Antibody variants against a DUF721 domain-containing protein

The site on this DUF721 domain-containing protein from Fibrobacteraceae posed a mixed chemical problem. Its helices and loops placed leucines and tyrosines beside lysines and exposed backbone, so a binder had to cover nonpolar surface without stranding polar groups. All structures were predictions, and effects on binding were inferred from their computed interfaces rather than measured.

Target sequence: MMFAEDYPKKRRTDPKEHKLKSLTHAGVILAKVLSAGALGEKQYLFKLVSNIETLFGKPMSEHLKIVDLQDSVLVLKASNSVWKSESAYQKKAIIERCNGLLGVKYVKNIRFV

Starting antibody Fv: VH: EVQLVQSGAEVKKPGSSVKVSCKASGYTDSAGPFSWVRQAPGQGLEWMGEILPIYGTAYYAQKFQGRVTITADESTSTAYMELSSLRSEDTAVYYCARTEGLNNNVLLYWGQGTLVTVSS VL: NFMLTQPHSVSESPGKTVTISCTRSSGSIGDVYVQWYQQRPGSAPTTVIYRDDERPSGVPDRFSGSIDSSSNSASLTISGLKTEDEADYYCQSGALIKKILVFGGGTKLTVL

Predicted structure:
Amino acid sequence: MMFAEDYPKKRRTDPKEHKLKSLTHAGVILAKVLSAGALGEKQYLFKLVSNIETLFGKPMSEHLKIVDLQDSVLVLKASNSVWKSESAYQKKAIIERCNGLLGVKYVKNIRFV
Amino acid sequence: EVQLVQSGAEVKKPGSSVKVSCKASGYTDSAGPFSWVRQAPGQGLEWMGEILPIYGTAYYAQKFQGRVTITADESTSTAYMELSSLRSEDTAVYYCARTEGLNNNVLLYWGQGTLVTVSS
Amino acid sequence: NFMLTQPHSVSESPGKTVTISCTRSSGSIGDVYVQWYQQRPGSAPTTVIYRDDERPSGVPDRFSGSIDSSSNSASLTISGLKTEDEADYYCQSGALIKKILVFGGGTKLTVL
């Protein structure tokens, strides 16, 4: 299984992305709070959840949910046992992609629920 | 190929403002930020701030908070940095830089630089 | 905030190996990514190492990066030195929580 990176992404030109962007006067306020560091590690959870399609690409982003990020442990839920097994096999790659997005090595481990 | 082209050199008087542009060409739907870095003559590199174009959110180094404004225009793939209340110590080459894909906090591609000279 | 400290200058002969250090004043260097930039006179910086030890396309494998957690430092190692390697070199990293990018003071490499 390969993760998408360094490629054209339809997010910027997708009409649904436009509507998602327009939802969030509150999201702009939240992003400002996160940039000031007010939420501690919750800033990283928000950043990963908000970019899950960029992180995993389709169809994987439709089969993995980020449940939590606490004490450097990313908690994921897979839609079925096949996706769980594939994702567990790729733990190191998932951690690397998450930390690449974050720009820090905050994620140290993954647990599946 | 990603390429960053900046606006031309400027000469400014103390107390005025300058706005430098940085146009990206190549694939433009990346979530990566546009960062601004300056370098005074004979000095090192100094990060000024960045913008995440997808959210329109800008982050500023504390030293420049209140004097710098970083914006982006998605339709033209262009970022802007405006520095106000210019002083002679703001004389520097101003670079824009950008990452590739998900490599956040990495300055992978660099613009050619824009010399801003602040003199009486 | 934190600082990244580099030697002001280093020199070495062509064909030899040089190591440029980058020491972080606070916070663990192992929790962040370190980048290295090369700047030749009159030119914009270019990236020679990112994410501690990765090379962008076109950067020769004689450039390598490493992290030493015990000394809280990163290193850029250039083997088989060439005269074209004469440049200023900057390390850079961010903070674990705060959104900030910090550069080292820079190291002038002379190849004699």
């Amino acid at each position: 299984m390969m993760f998408a990176e360094d490629y054209p992404k339809k997010r910027r030109t997708d009409p649904k992305e436009h509507k998602l962007k327009s939802l969030t006067h509150a999201g702009v306020i939240l992003a400002k709070v996160l940039s000031a560091g007010a939420l501690g590690e919750k800033q990283y959870l928000f950043k990963l959840v908000s970019n899950i399609e960029t992180l995993f690409g389709k169809p994987m982003s439709e089969h993995l949910k980020i449940v939590d990020l606490q004490d450097s442990v990313l908690v994921l839920k897979a839609s079925n046992s096949v996706w769980k097994s594939e994702s567990a096999y790729q733990k190191k790659a998932i951690i690397e992609r998450c930390n690449g997005l974050l720009g820090v090595k905050y994620v140290k481990n993954i647990r599946f629920v | 190929e990603v390429q960053l082209v900046q606006s031309g050199a400027e000469v400014k008087k103390p107390g005025s403002s300058v706005k430098v542009s940085c146009k990206a060409s190549g694939y433009t739907d990346s979530a990566g930020p546009f960062s601004w870095v300056r370098q005074a003559p004979g000095q090192g590199l100094e990060w000024m701030g960045e913008i995440l174009p997808i959210y329109g959110t800008a982050y500023y180094a504390q030293k420049f908070q209140g004097r710098v404004t970083i914006t982006a225009d998605e339709s033209t793939s262009t970022a802007y940095m405006e520095l106000s209340s210019l002083r002679s110590e703001d004389t520097a080459v101003y670079y824009c830089a950008r990452t590739e894909g998900l490599n956040n906090n990495v300055l992978l591609y660099w613009g050619q630089g824009t010399l801003v000279t602040v003199s009486s | 905030n934190f600082m990244l400290t580099q030697p002001h200058s280093v020199s070495e002969s062509p064909g030899k190996t040089v190591t440029i250090s980058c020491t972080r004043s606070s916070g663990s260097i192992g929790d962040v990514y370190v980048q290295w930039y090369q700047q030749r006179p009159g030119s914009a910086p270019t990236t020679v190492i990112y994410r501690d030890d990765e090379r962008p396309s076109g950067v020769p494998d004689r450039f390598s990066g490493s992290i030493d957690s015990s000394s809280n430092s990163a290193s850029l190692t250039i083997s088989g030195l060439k005269t074209e390697d004469e440049a200023d070199y900057y390390c850079q990293s961010g903070a674990l929580i705060k959104k900030i990018l910090v550069f080292g003071g820079g190291t002038k490499l002379t190849v004699l």

HC and LC denote the antibody's heavy and light chains, each numbered sequentially. In the starting model, the third HC loop and first LC loop met target residues N99 to K108, while the third LC loop reached target Y44. Each mutant was made from, and compared with, the best design so far, called the working design.

1. HC N104L came out far behind the starting design in the prediction and was dropped. The asparagine had hydrogen-bonded to the backbone of target L101, which a leucine side chain cannot do. That loss may have been responsible, but the mutant could not be placed reliably on the target.

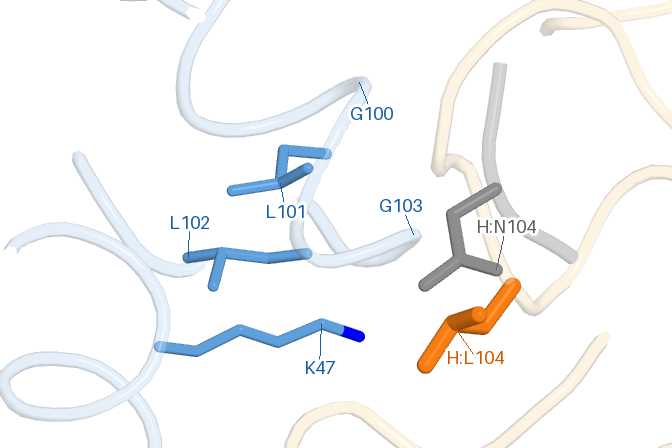
HC N104L laid onto the earlier pose near target G100 to G103, with the old side chain gray, the new one orange and target residues blue. In every panel, a dashed line is a polar contact in that particular model; the text follows the consensus of the predictions, so the two can differ.

2. With HC A31R and HC N104Q, predicted affinity rose, and this mutant became the working design. The pose shifted, and HC Q104 made a backbone-to-backbone hydrogen bond with target G100 in place of the bond to L101. HC residue 31 merely exchanged a glancing contact with target R11 for one with T54. The longer amide may have suited this helix end, although neither mutation was tested alone.

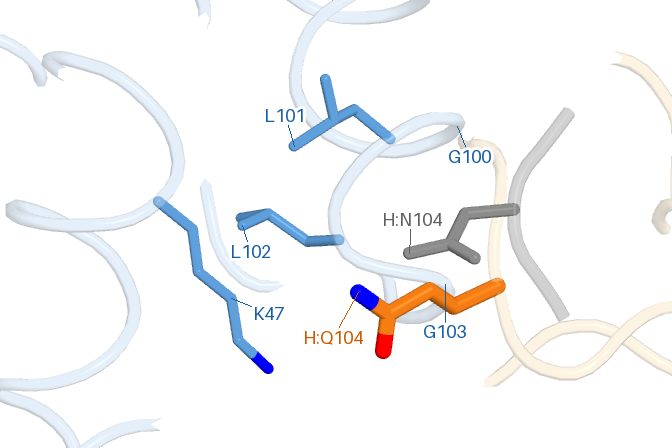
HC N104Q beside target K47 and G100 to G103.

3. The pair HC R31D and LC Y33T scored far below the working design and was discarded. HC R31 had only grazed target T54, whereas LC Y33 had lain against target N99, G103, V104 and K105. Threonine probably could not replace that broad ring, but no dependable pose emerged, and the charge reversal may also have contributed.

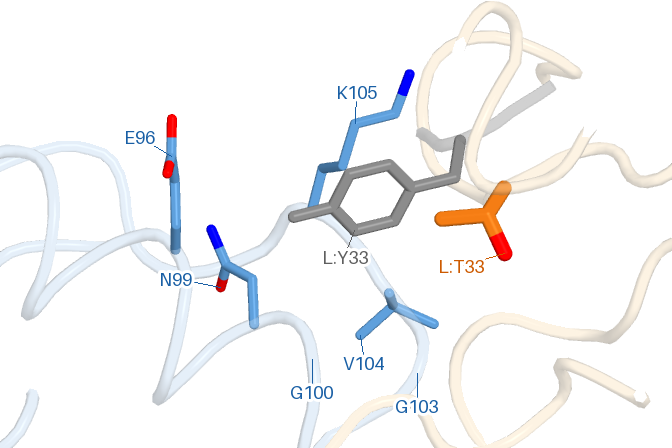
LC Y33T with target N99, G103, V104 and K105.

4. Predicted affinity fell sharply with HC N103M and LC L96I, and neither was kept. HC N103 had rested on target G100 and hydrogen-bonded to the L101 backbone; methionine only brushed G100. LC I96 retained the backbone bond to target Y44 but lost leucine's packing against V104 and Y106. In the altered pose, LC I97 also left target G40, E41 and Q43. Either the missing amide or isoleucine's different branching could have spoiled the fit.

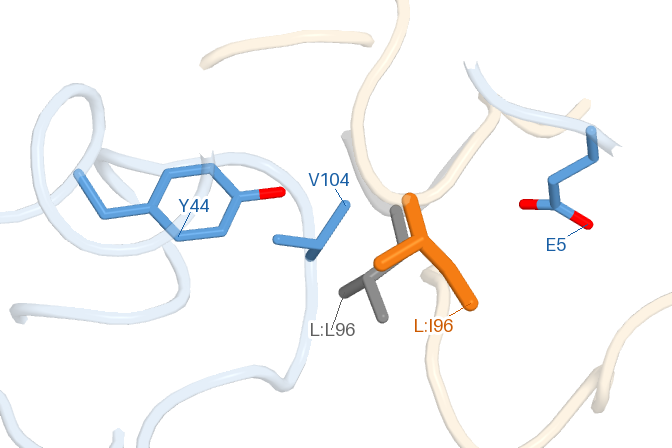
LC L96I near target Y44 and V104, with the old binder laid onto the new pose.

5. Combining LC D52G with LC I97V gave a much lower predicted affinity, so the working design stood. Glycine removed the salt bridge to target K105, and valine kept none of isoleucine's contacts with target G40, E41, Q43 and Y44. As the binder moved, LC V32 lost its bond to target K105 and LC Y33 its contact with target V104. Both truncations plausibly contributed.

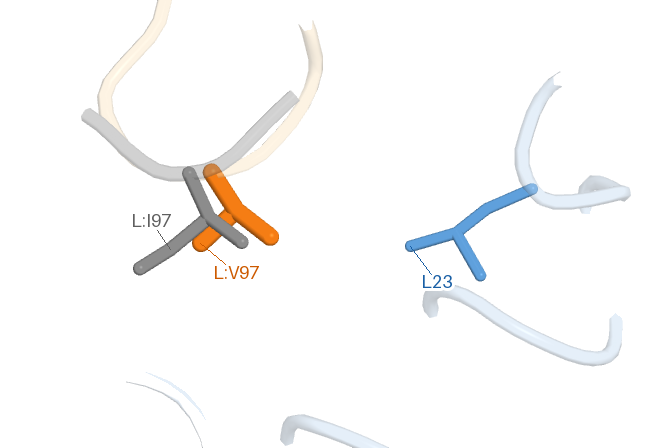
LC I97V and target L23, with the old binder laid onto the new pose.

6. HC Y55F scored below the working design and was not retained. Tyrosine had packed against target A31, which phenylalanine scarcely reached. Since only the hydroxyl was removed, that group appeared to help seat the ring.

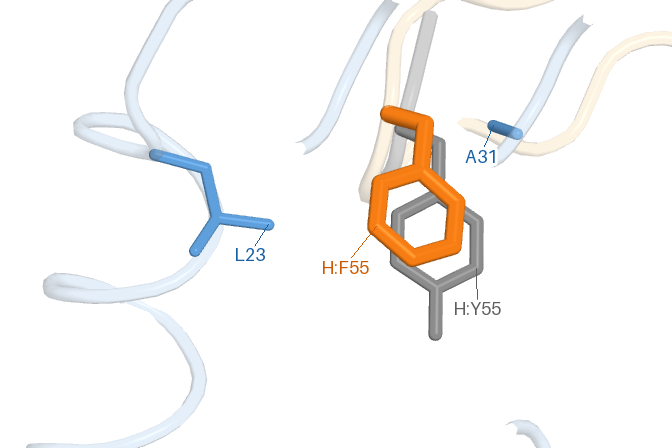
HC Y55F near target L23 and A31, with the old binder superposed on the new pose.

7. HC I54L with HC G56L left predicted affinity about level, and the working design was unchanged. Neither residue at HC position 54 held a consistent target contact, and HC L56 lost only the glycine's faint touch on target K32. These positions seemed to contribute little.

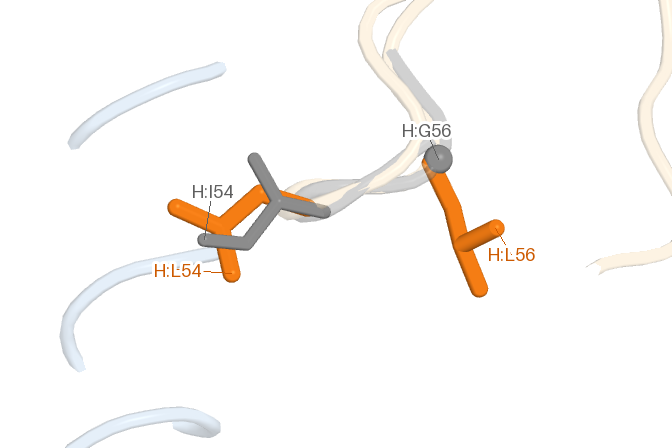
HC I54L and HC G56L, with the old binder laid onto the new pose and no target residue close enough to draw.

8. The mutant carrying HC Y55H and LC D31L came out far behind in the prediction and was set aside. Histidine lost the packing against target A31. Leucine preserved the backbone bond with target K105 but could not form the salt bridge to K108. In the shifted pose, LC G30 gained a backbone bond to target K105, while LC L96 and I97 lost contacts with target V104, E41 and Q43. The missing charge was a likely cost, though inseparable from the histidine's effect.

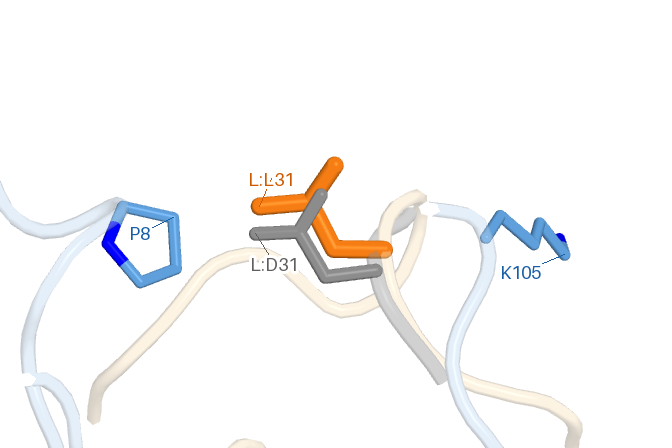
LC D31L near target P8 and K105, with the old binder laid onto the new pose.

9. For HC N105W with LC Y33V, predicted affinity was far lower, and both were dropped. HC N105 had touched target G103 and hydrogen-bonded to its backbone, and LC Y33 had covered the same loop. Tryptophan may have been too bulky or valine too small; without a trustworthy pose, the cause remained open.

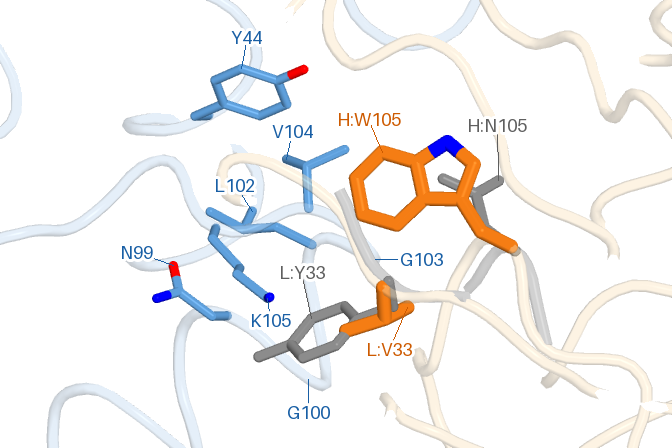
LC Y33V and HC N105W laid onto the earlier pose around target N99, G103, V104 and K105.

10. HC R31A, a reversion, together with HC Y59T scored above the working design and replaced it. HC A31 now packed against target T54, which arginine had only skimmed. Threonine kept tyrosine's contact with target S35 and added a hydrogen bond to it, while the changed pose brought HC T57 against target A31. Smaller side chains may have allowed a closer approach, but the credit could not be divided.

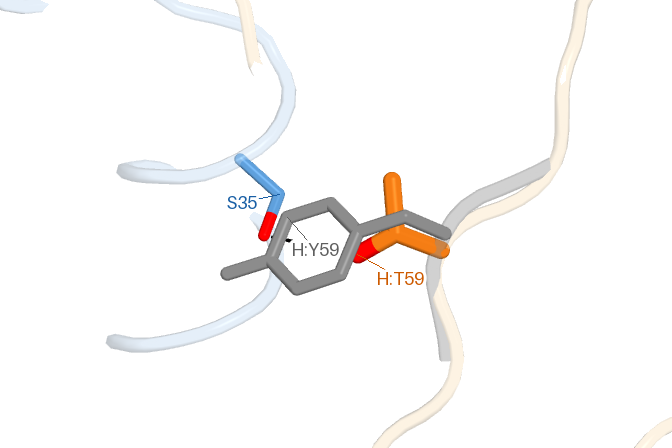
HC Y59T beside target S35, with the old binder superposed on the new pose.

11. With LC R51Q alone, predicted affinity fell steeply, so arginine stayed. It had hydrogen-bonded to the backbone of target E96, whereas glutamine only grazed G100. The binder shifted, separating HC T59 from target S35 and breaking the bond between HC Q104 and target G100. Arginine's reach therefore appeared to help position both chains.

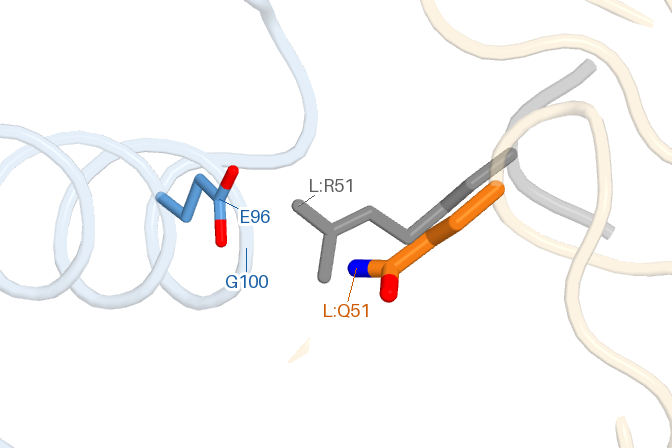
LC R51Q with target E96 and G100.

12. HC Y27F and HC N103Y together scored far below the working design and were not carried forward. HC position 27 had no stable target contact before or after. HC Y103 packed against target G100 more fully than asparagine had, and HC Q104 gained contact with target L102, while HC T59 lost its packing against target S35. These contacts did not explain so large a decline.

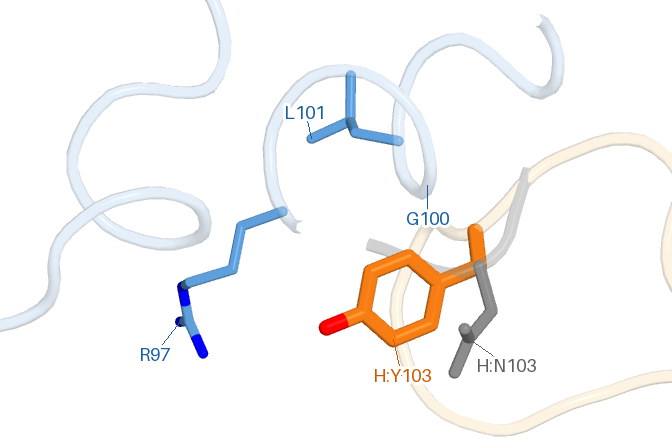
HC N103Y beside target R97, G100 and L101.

13. LC I97F came out ahead in the prediction and became the working design. Isoleucine had contacted target G37, G40, E41 and Y44, with a backbone bond to Q43. Phenylalanine instead lay against target L39, G40, Y44 and Y106, with a backbone bond to Y44. The pose adjusted, adding packing between LC L96 and target Y106 but removing the contacts of HC T57 and T59 with target A31 and S35. Fitting a ring among nonpolar and aromatic neighbours apparently outweighed those losses.

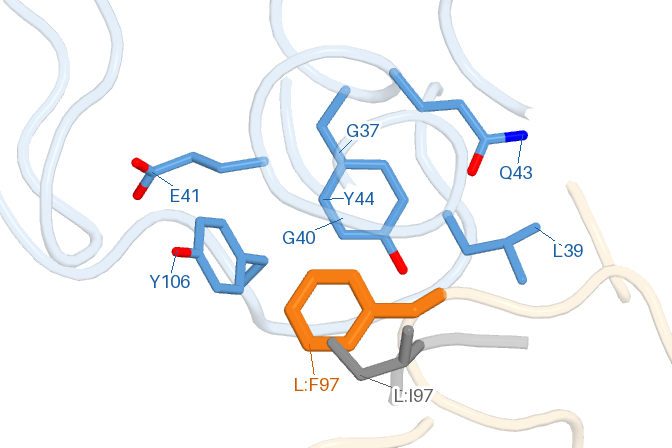
LC I97F among target L39, G40, Y44 and Y106.

14. Pairing HC N103Y with LC V32W made predicted affinity much lower, and the mutant was rejected. HC N103 had lightly touched target G100, and LC V32 had made a backbone hydrogen bond to target K105. No reliable pose was obtained. Tryptophan may have crowded the first LC loop, although HC N103Y had also featured in mutant 12 and could have been responsible.

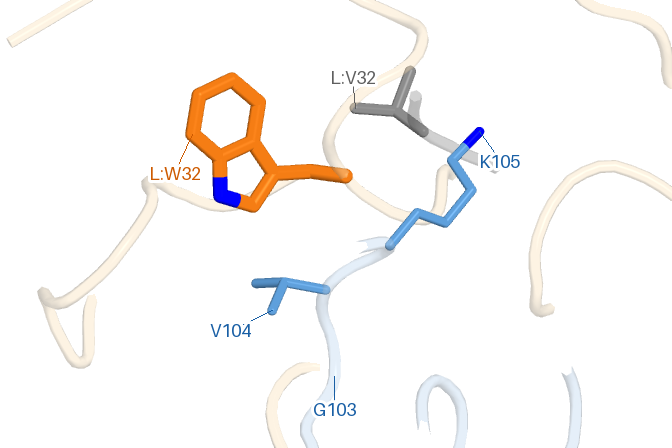
LC V32W near target G103, V104 and K105.

The best design overall was mutant 13, which differed from the start by HC Y59T, HC N104Q and LC I97F. It came out far ahead of the start in the prediction, with a confidently modelled interface.

Final sequence: VH: EVQLVQSGAEVKKPGSSVKVSCKASGYTDSAGPFSWVRQAPGQGLEWMGEILPIYGTATYAQKFQGRVTITADESTSTAYMELSSLRSEDTAVYYCARTEGLNQNVLLYWGQGTLVTVSS VL: NFMLTQPHSVSESPGKTVTISCTRSSGSIGDVYVQWYQQRPGSAPTTVIYRDDERPSGVPDRFSGSIDSSSNSASLTISGLKTEDEADYYCQSGALFKKILVFGGGTKLTVL

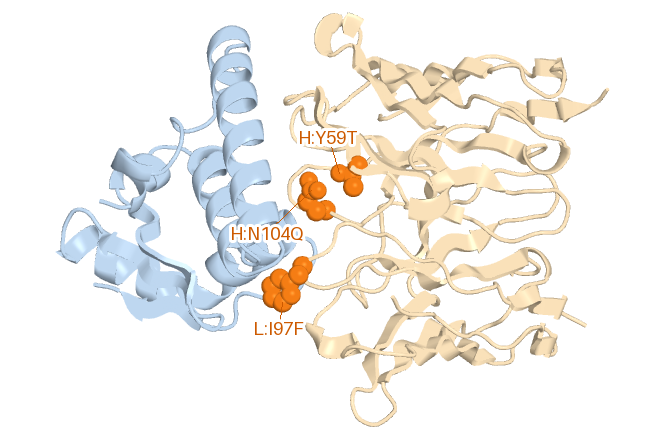
The final complex, with the target pale blue, the binder pale orange and side chains that differ from the start as orange spheres.

The predictions favored a binder that met the target backbone from E96 to K105 with hydrogen-bonding partners: arginine at LC 51, asparagine at HC 105, and the main chain of HC Q104, LC D31 and LC V32. Acidic side chains at LC 31 and 52 paired with target K108 and K105, respectively. Nonpolar coverage came from the broad ring of LC Y33, from HC L102 against target T54 and L101, and from LC L96 and an aromatic LC 97 around target Y44, V104 and Y106. Tyrosine was preferred at HC 55, where it finally hydrogen-bonded to target N51, and small residues were accommodated at HC 31 and 59.

The predictions most directly disfavored leucine at HC 104, glutamine at LC 51 and removal of the HC Y55 hydroxyl. Less certainly, because the mutations came in pairs, they argued against shrinking LC Y33 or LC 97, removing either aspartate, using isoleucine at LC 96, or adding bulk at HC 103, HC 105 or LC 32.